Tuning a helical minibinder against a DUF2325 domain

The starting design was a helical minibinder of 92 residues, set against a DUF2325 domain-containing protein from Aceticella autotrophica. All structures and binding effects described here were computed, not measured, and may be mistaken.

Target sequence: MSAMIIGGDKLGNIYKNLEKNGYKIVKHITGRKKREIEGGIPCDVDTVFVFIDYVKHEIVNIIKKEGKKRNLKMVFVKRSWSHIAEEVENINV

Starting design: SLEEIKEKLKEIIKNGGDAEEFVEFMLENGPEGRRAAKLAFKEIMGNKSKQMKNLFHSAVFAVGVNHEDLVKDALKDMRKILKKLREELKKQ

In silico complex, binder last:
């Protein structure tokens, strides 16, 4: 599975833990500036993690629209491993 | 239990419950509720539509966050999907 991450400046252990769960992280953006999304979601991404608390609402809406159009899995989470771990389990159901 | 939550969610779909009723029950049960919703979808739809599966899974995540516009859009998607799930349950 190939993923894009939107939100946060530094991911810390999140990179390692997502990779352990089978996600190759192709791209990470902070979600604060529109220019970060001008290239869109990479074509090889099938899953998008959005750290809701760190991303401008207009960028969330733009990414949601593209993800829906491309039939991508969209995961909206708080930025902590404990919340991401719960959602990773739910993705694989 | 996960099975009990799943069967209750299927009952809500079968009885024509609206998306708000489904979502409220799902969210009351936390992460187990979200997992149960996805299992209910899988039992009803199997592998018939990857597009609808991804839309449903994304909506399940979105209705639980504190973002009014995102939740509103997700409820629209949920209404459409639950109607399809009800139709599929009637065939069984």
């Amino acid at each position: 599975m190939s993923a894009m991450i939107i939100g946060g400046d530094k991911l810390g252990n999140i990179y390692k833990n997502l990779e352990k769960n089978g996600y190759k992280i192709v791209k990470h953006i902070t979600g604060r500036k529109k220019r970060e999304i001008e290239g869109g979601i990479p074509c090889d991404v099938d899953t998008v993690f959005v750290f809701i608390d760190y991303v401008k609402h207009e960028i969330v809406n733009i990414i949601k629209k593209e993800g829906k159009k491309r039939n991508l899995k969209m995961v909206f989470v708080k930025r902590s491993w404990s919340h991401i771990a719960e959602e990773v389990e739910n993705i694989n159901v | 239990s996960l099975e009990e939550i799943k069967e209750k969610l299927k009952e809500i779909i079968k009885n024509g419950g609206d998306a708000e009723e489904f979502v409220e029950f799902m969210l009351e049960n936390g992460p187990e509720g979200r997992r149960a919703a996805k299992l209910a979808f899988k039992e009803i739809m199997g592998n018939k539509s990857k597009q609808m599966k991804n839309l449903f899974h994304s909506a399940v995540f979105a209705v639980g966050v504190n973002h009014e516009d995102l939740v509103k859009d997700a409820l629209k998607d949920m209404r459409k999907i639950l109607k399809k799930l009800r139709e599929e349950l009637k065939k069984q």

The binder's third helix lay along the target's C-terminal end, from E86 to V93. Its fourth helix crossed the target's N71 loop and the strand holding M74, V75 and F76. The following loop and fifth helix covered the target's I52 and H57 and offered acidic side chains to its K64 and K68. Substitutions below always refer to the binder.

Trial 1 made R35Y/H67I. R35 had formed a salt bridge with the target's E89 and touched V93, while H67 lay against the target's I52 and hydrogen-bonded to its H57. The score was essentially unchanged, and the starting design stayed. Y35 rested on the target's N90 and V93, and I67 on its H57 and V60, so new packing may have offset the lost polar bonds.

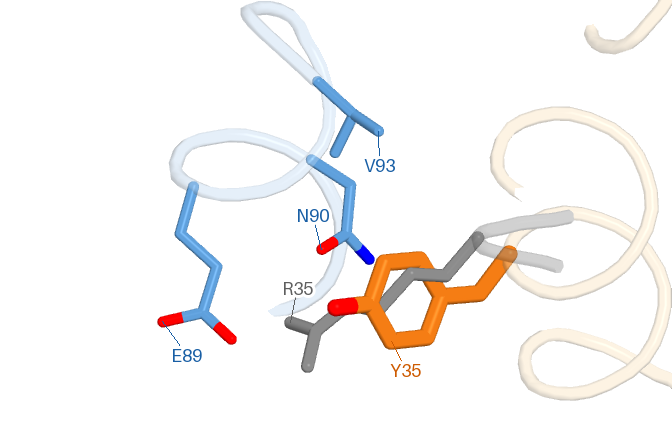
R35Y beside the target's E89, N90 and V93, with the old side chain gray, the new one orange and target residues blue. The close-ups each come from a single predicted structure, whose polar contacts are dashed; some don't hold up in repeat predictions, and the text doesn't count them.

Trial 2 was K38H, in the third helix. The lysine had touched the target's N90 and V93 and hydrogen-bonded to the N90 backbone. The result was a large predicted gain, and this became the best design so far. Histidine kept both neighbors without that bond, while the binder's D69 replaced H67 as the hydrogen-bond partner of the target's H57. A compact ring may suit this spot better than a long, flexible cation, though the contacts hardly explain so large an effect.

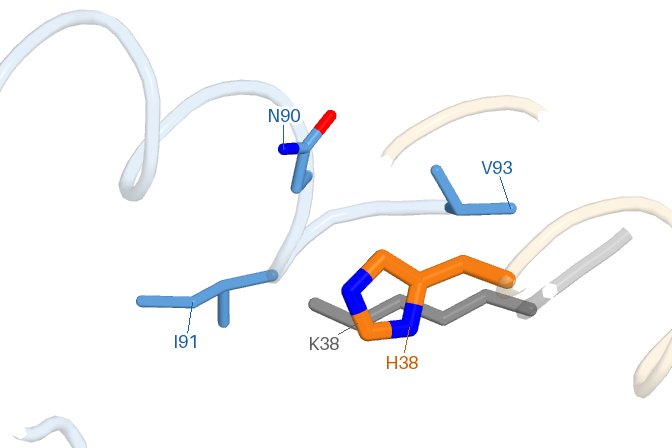
K38H with the target's N90, I91 and V93.

Trial 3 tried N47D, at a loop position with no lasting contact with the target. The modelled interaction held level, and the substitution was not kept. Aspartate made no lasting contact either, so its charge was probably too remote to matter.

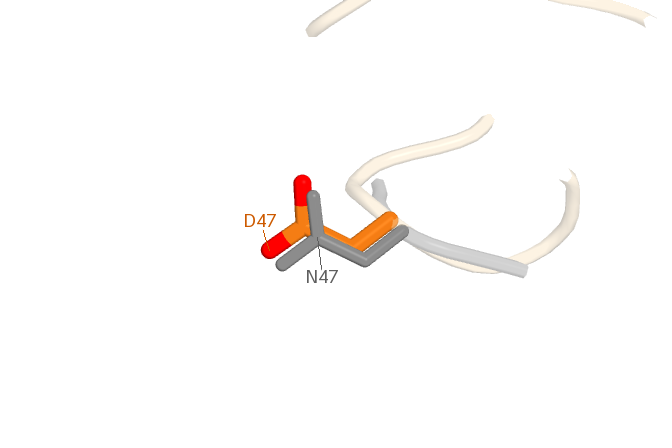
N47D, with no target residue near enough to draw.

Trial 4 combined S58E/N66S. S58, in the fourth helix, had touched the target's M74 and hydrogen-bonded to its backbone, whereas the loop residue N66 had no steady partner. The pair was far superior by the score and joined K38H in the best design so far. E58 gave up the hydrogen bond but lay against both M74 and F76, and the binder's K53 and H57 engaged the target's V93. Glutamate's methylene groups may cover the strand better than serine can, but S66, although it made no steady contact, could share the credit.

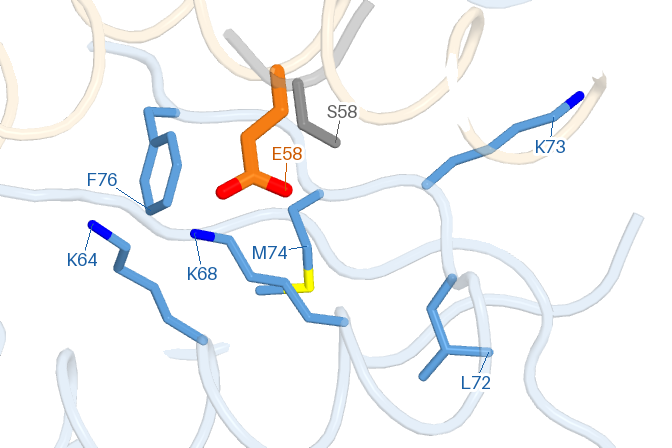
S58E among the target's K64, K68, M74 and F76.

Trial 5 introduced E58P, replacing the glutamate that lay on the target's M74 and F76. A large predicted loss followed, and the model could no longer place the binder reliably. Proline lacks the amide hydrogen that a helix needs, so it likely distorted this central part of the binding face.

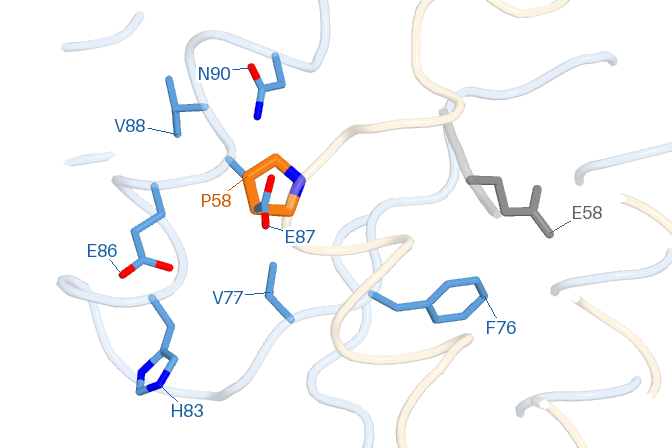
E58P, with the variant laid onto the earlier pose, near the target's F76, V77, E87 and N90.

In trial 6, N54F replaced an asparagine that hydrogen-bonded to both the side chain and the backbone of the target's N71. The modelled interaction got much weaker, with no dependable binding arrangement. Phenylalanine can make neither bond, and its bulk probably fits poorly against this loop.

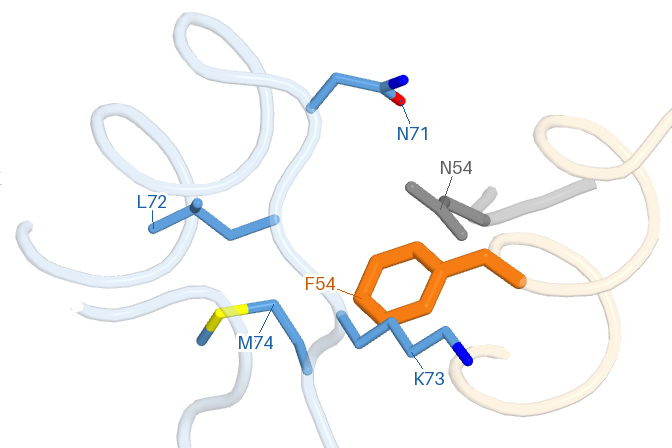
N54F beside the target's N71, L72, K73 and M74.

Trial 7 paired K50R/L70R. K50 had only grazed the target's N71, while L70, in the fifth helix, sat on its I52, K64 and F76. The variant was far inferior by the score. The binder shifted, and its P31 and R34 lost contacts with the target's E86 and E87. R50 reached the N71 loop but came close to the like-charged K73, and R70 bonded to the I52 backbone while leaving F76. Charge repulsion and poorer hydrophobic cover could both have contributed.

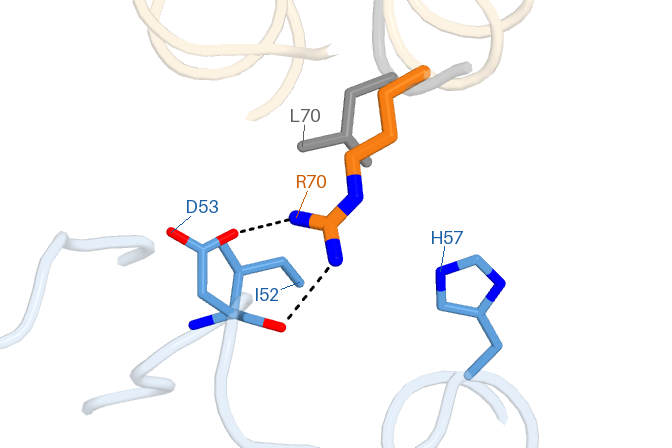
L70R, with the old binder laid onto the new pose, near the target's I52, D53 and H57.

Trial 8 made E58D/L70N, changing both residues that rested on the target's F76, one also touching M74 and the other I52 and K64. The predicted loss was large, and the binder's placement became uncertain. Both replacements are short, polar and less favorable in helices, so either might have left the hydrophobic patch poorly covered.

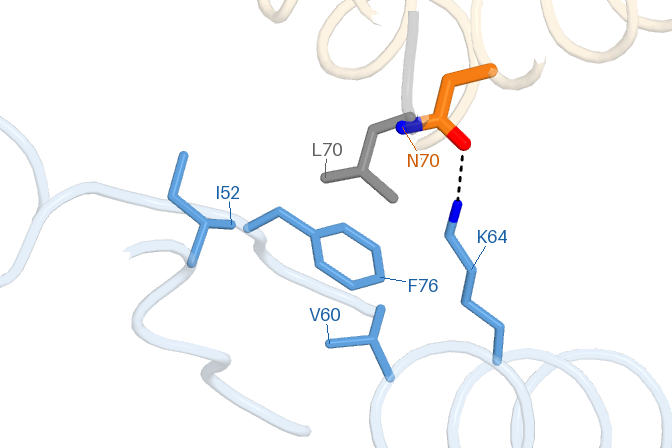
L70N with the target's I52, V60, K64 and F76.

Trial 9 changed a single residue, L70Y, again at the leucine lying on the target's I52, K64 and F76. This was much inferior by the score, and no trustworthy complex emerged. With no accompanying substitution, the result points to position 70 itself, where a rigid ring tipped with a hydroxyl probably fits less well than leucine's branched chain.

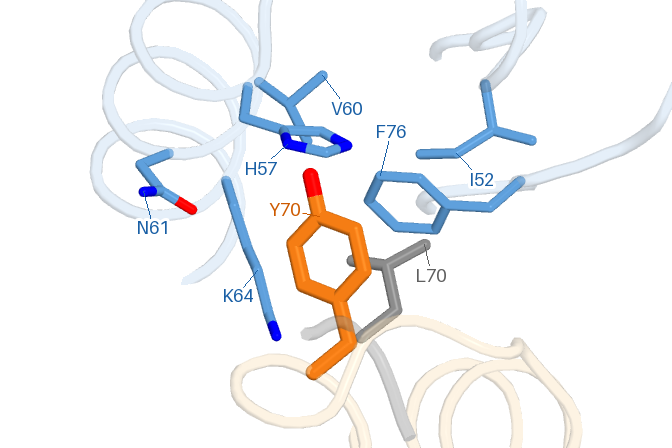
L70Y among the target's I52, H57, V60, K64 and F76.

Trial 10 combined H57R/E58S in the fourth helix. The binder's H57 had touched the target's V93, and E58 its M74 and F76. The modelled interaction weakened sharply. R57 bonded to the backbone of the target's I91 and V93 but brought positive charge near its K73. S58 only skimmed M74 and F76, and the binder's V65 also left F76. The thinner packing agrees with trial 4, though the arginine may be just as responsible.

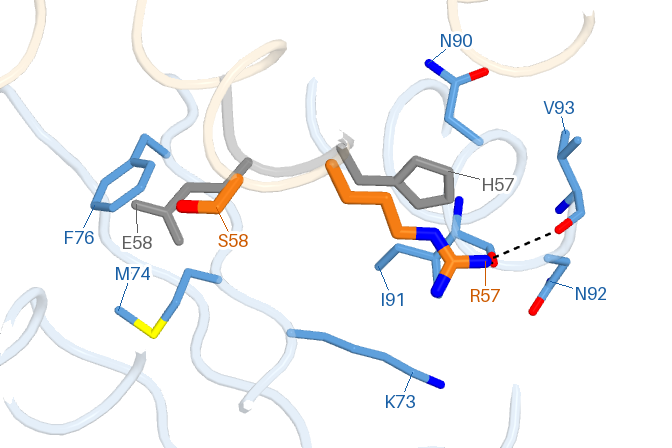
H57R/E58S with the target's K73, M74, F76, I91 and V93.

Trial 11 tested D77I, in the fifth helix. The aspartate, salt-bridged to the target's K68 at the start, now barely reached it. The outcome was a large predicted loss, with no reliable placement of the binder. So light a contact does not readily account for that, but an acid can attract a nearby lysine without close packing, and isoleucine cannot.

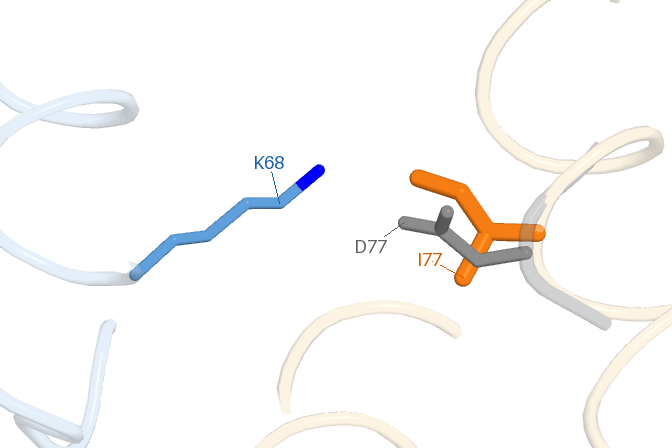
D77I, with the variant laid onto the earlier pose, near the target's K68.

Trial 12 made H38K/L70F. H38 had rested on the target's N90 and V93, and L70 on its I52, K64 and F76. The pair proved far inferior by the score and left the binding arrangement unresolved. Restoring lysine undid the gain of trial 2, so the phenylalanine's own share is unclear.

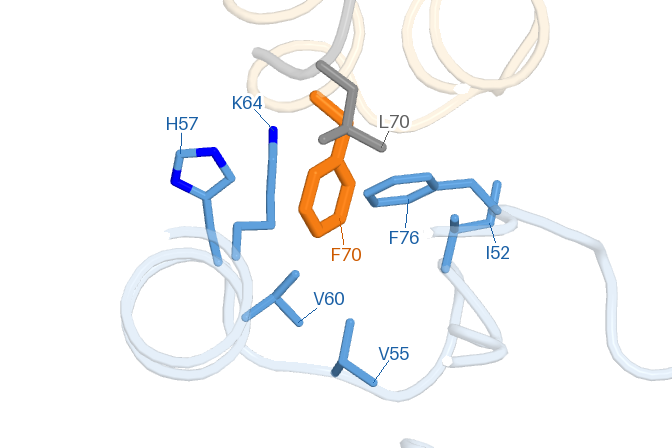
L70F among the target's I52, V55, H57, V60, K64 and F76.

Trial 13 brought H38L/V65T. Again H38 had been on the target's N90 and V93, while V65, in the fourth helix, packed against its I52, F76 and V77. The modelled interaction became much weaker. L38 kept the same neighbors, but T65 scarcely touched I52 and F76, and the third helix lost contacts with the target's E86 and E89. Trading a methyl for a hydroxyl plausibly hurt on this hydrophobic surface, though losing the histidine may also have mattered.

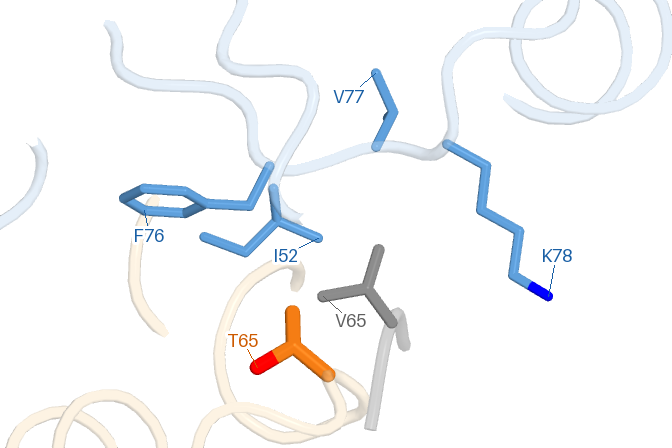
V65T beside the target's I52, F76, V77 and K78.

Trial 14 paired R35K/L70F. R35 was by then hydrogen-bonded to the target's N90 and the backbone of its E89, and L70 still lay on I52, K64 and F76. The prediction was a large loss. K35 formed a salt bridge with E89 in place of those bonds, and F70 spread across the target's I52, H57, V60 and F76. Touching more residues evidently did not ensure a better fit, but the two substitutions cannot be separated.

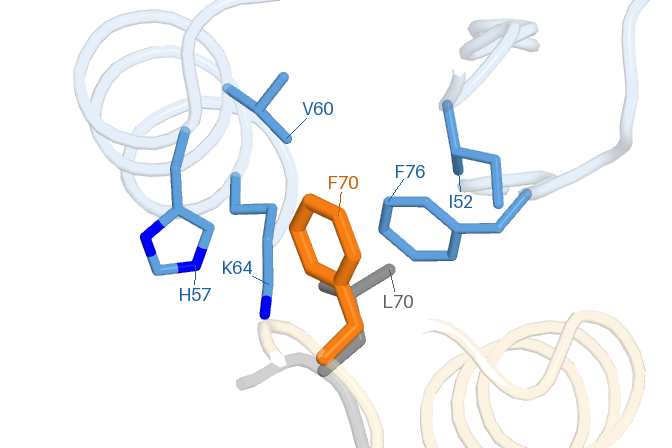
L70F with the target's I52, H57, V60, K64 and F76.

Trial 15 made V63L/D69S. V63 had no steady contact with the target, and D69, in the fifth helix, now only brushed the target's H57. The variant was superior by the score and became the best design so far, retaining K38H and S58E/N66S. L63 still made no steady contact, and S69 lightly touched the target's I52 and H57. These contacts do not explain the gain. Leucine may have steadied the fourth helix, or serine may have removed an unhelpful charge.

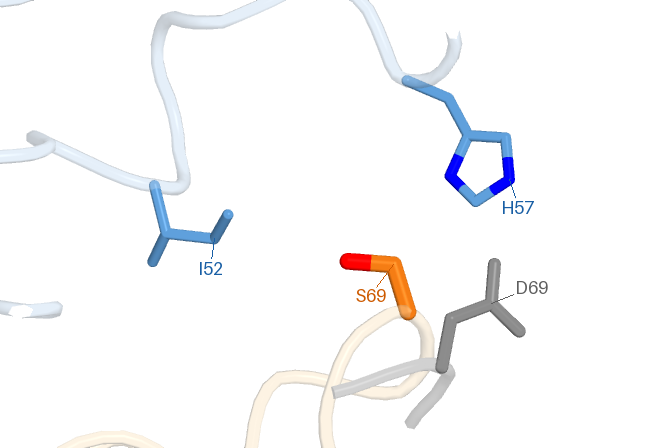
D69S near the target's I52 and H57.

Trial 16 tried R34L/D73E. R34 had formed salt bridges with the target's E86 and E87, and D73 with its K64. The modelled interaction fell off steeply, and the binder had no well-defined position. Leucine cannot pair with the glutamates, which seems the likelier cause, although the longer acid at 73 may have been poorly placed too.

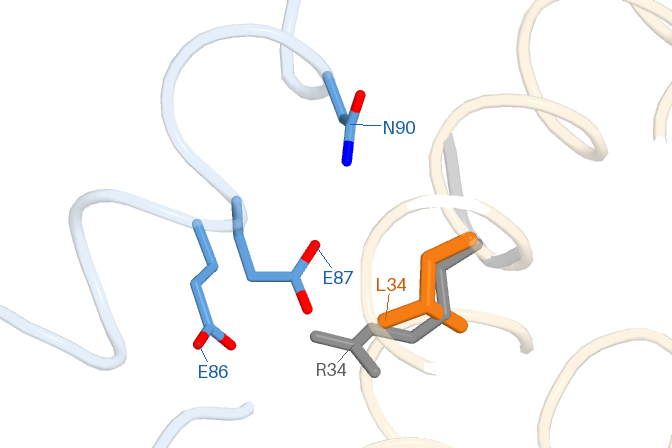
R34L, with the variant laid onto the earlier pose, near the target's E86, E87 and N90.

Trial 17 combined L39G/E58R. L39, in the third helix, had just grazed the target's V93, and E58 lay on its M74 and F76. This gave a large predicted loss and no convincing complex. Glycine tends to destabilize helices, and arginine would put positive charge near the target's K64 and K68, so either could be at fault.

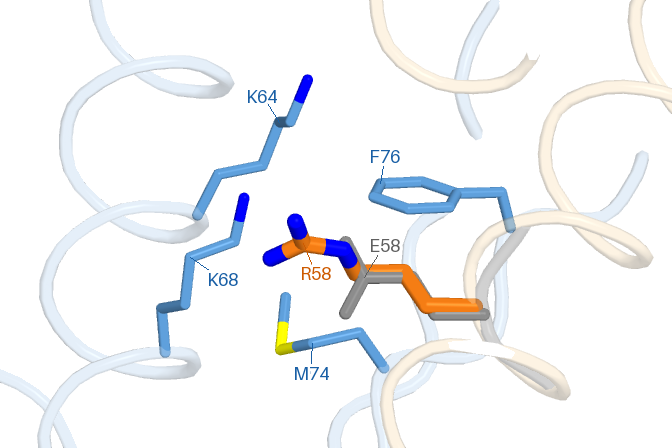
E58R, with the variant laid onto the earlier pose, near the target's K64, K68, M74 and F76.

Trial 18 made H57N/E58L, replacing the histidine on the target's V93 and the glutamate on its M74 and F76. By the score, the result was far inferior. N57 left V93 and barely met the target's I91, while L58 touched its K68 and F76 but not M74. Glutamate may be useful for its charge near the lysines as well as its packing, though the change at 57 clouds that reading.

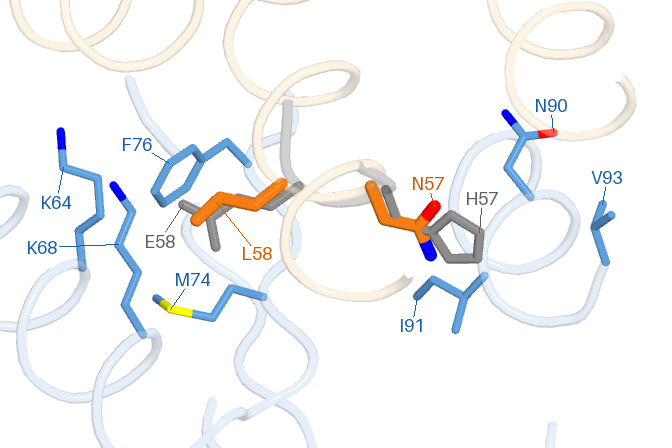
H57N/E58L with the target's K68, M74, F76, I91 and V93.

Trial 19 paired F61R/H67Y. F61, in the fourth helix, had nestled among the target's V75, E87, N90 and I91, and H67 touched its I52. The modelled interaction got far weaker, and the binder could not be placed with confidence. Putting a charge against V75 and I91 was probably costly, although the tyrosine was not tested alone.

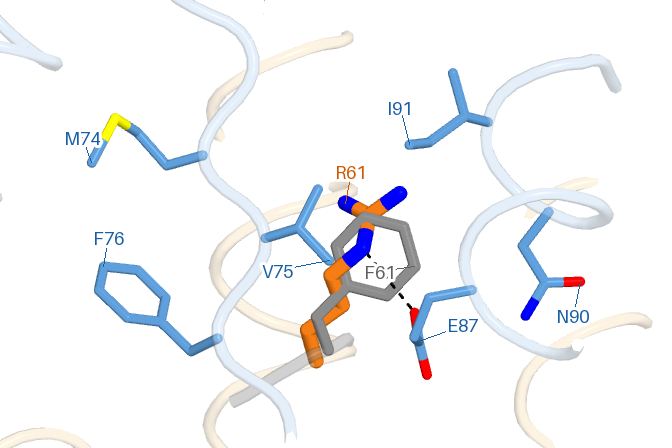
F61R among the target's V75, F76, E87, N90 and I91.

The best design overall came from trial 15 and carried K38H/S58E/V63L/N66S/D69S. It was far superior to the start by the score, and its interface was predicted with confidence.

Final design: SLEEIKEKLKEIIKNGGDAEEFVEFMLENGPEGRRAAHLAFKEIMGNKSKQMKNLFHEAVFALGVSHESLVKDALKDMRKILKKLREELKKQ

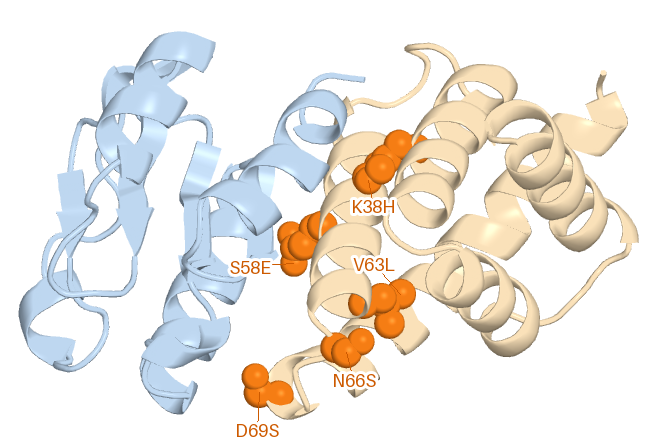
The final complex, with the target pale blue, the binder pale orange and side chains that differ from the start as orange spheres.

The predictions favor a binder that covers the target's hydrophobic I52, V75, F76 and I91 with closely fitting nonpolar side chains: phenylalanine at binder position 61, valine at 65 and leucine at 70. Around that core, they favor histidine at 38 against the target's N90 and V93, asparagine at 54 to bond with its N71, and glutamate at 58 across its M74 and F76. Charges should complement the target, with arginine at 34 facing its E86 and E87, and aspartates at 73 and 77 facing its K64 and K68.

Single substitutions give the firmest guidance, arguing against lysine at 38, phenylalanine at 54, proline at 58, tyrosine at 70 and isoleucine at 77. More tentatively, the paired substitutions suggest avoiding polar side chains at 61, 65 and 70, and arginines that crowd the target's K73 or its other lysines.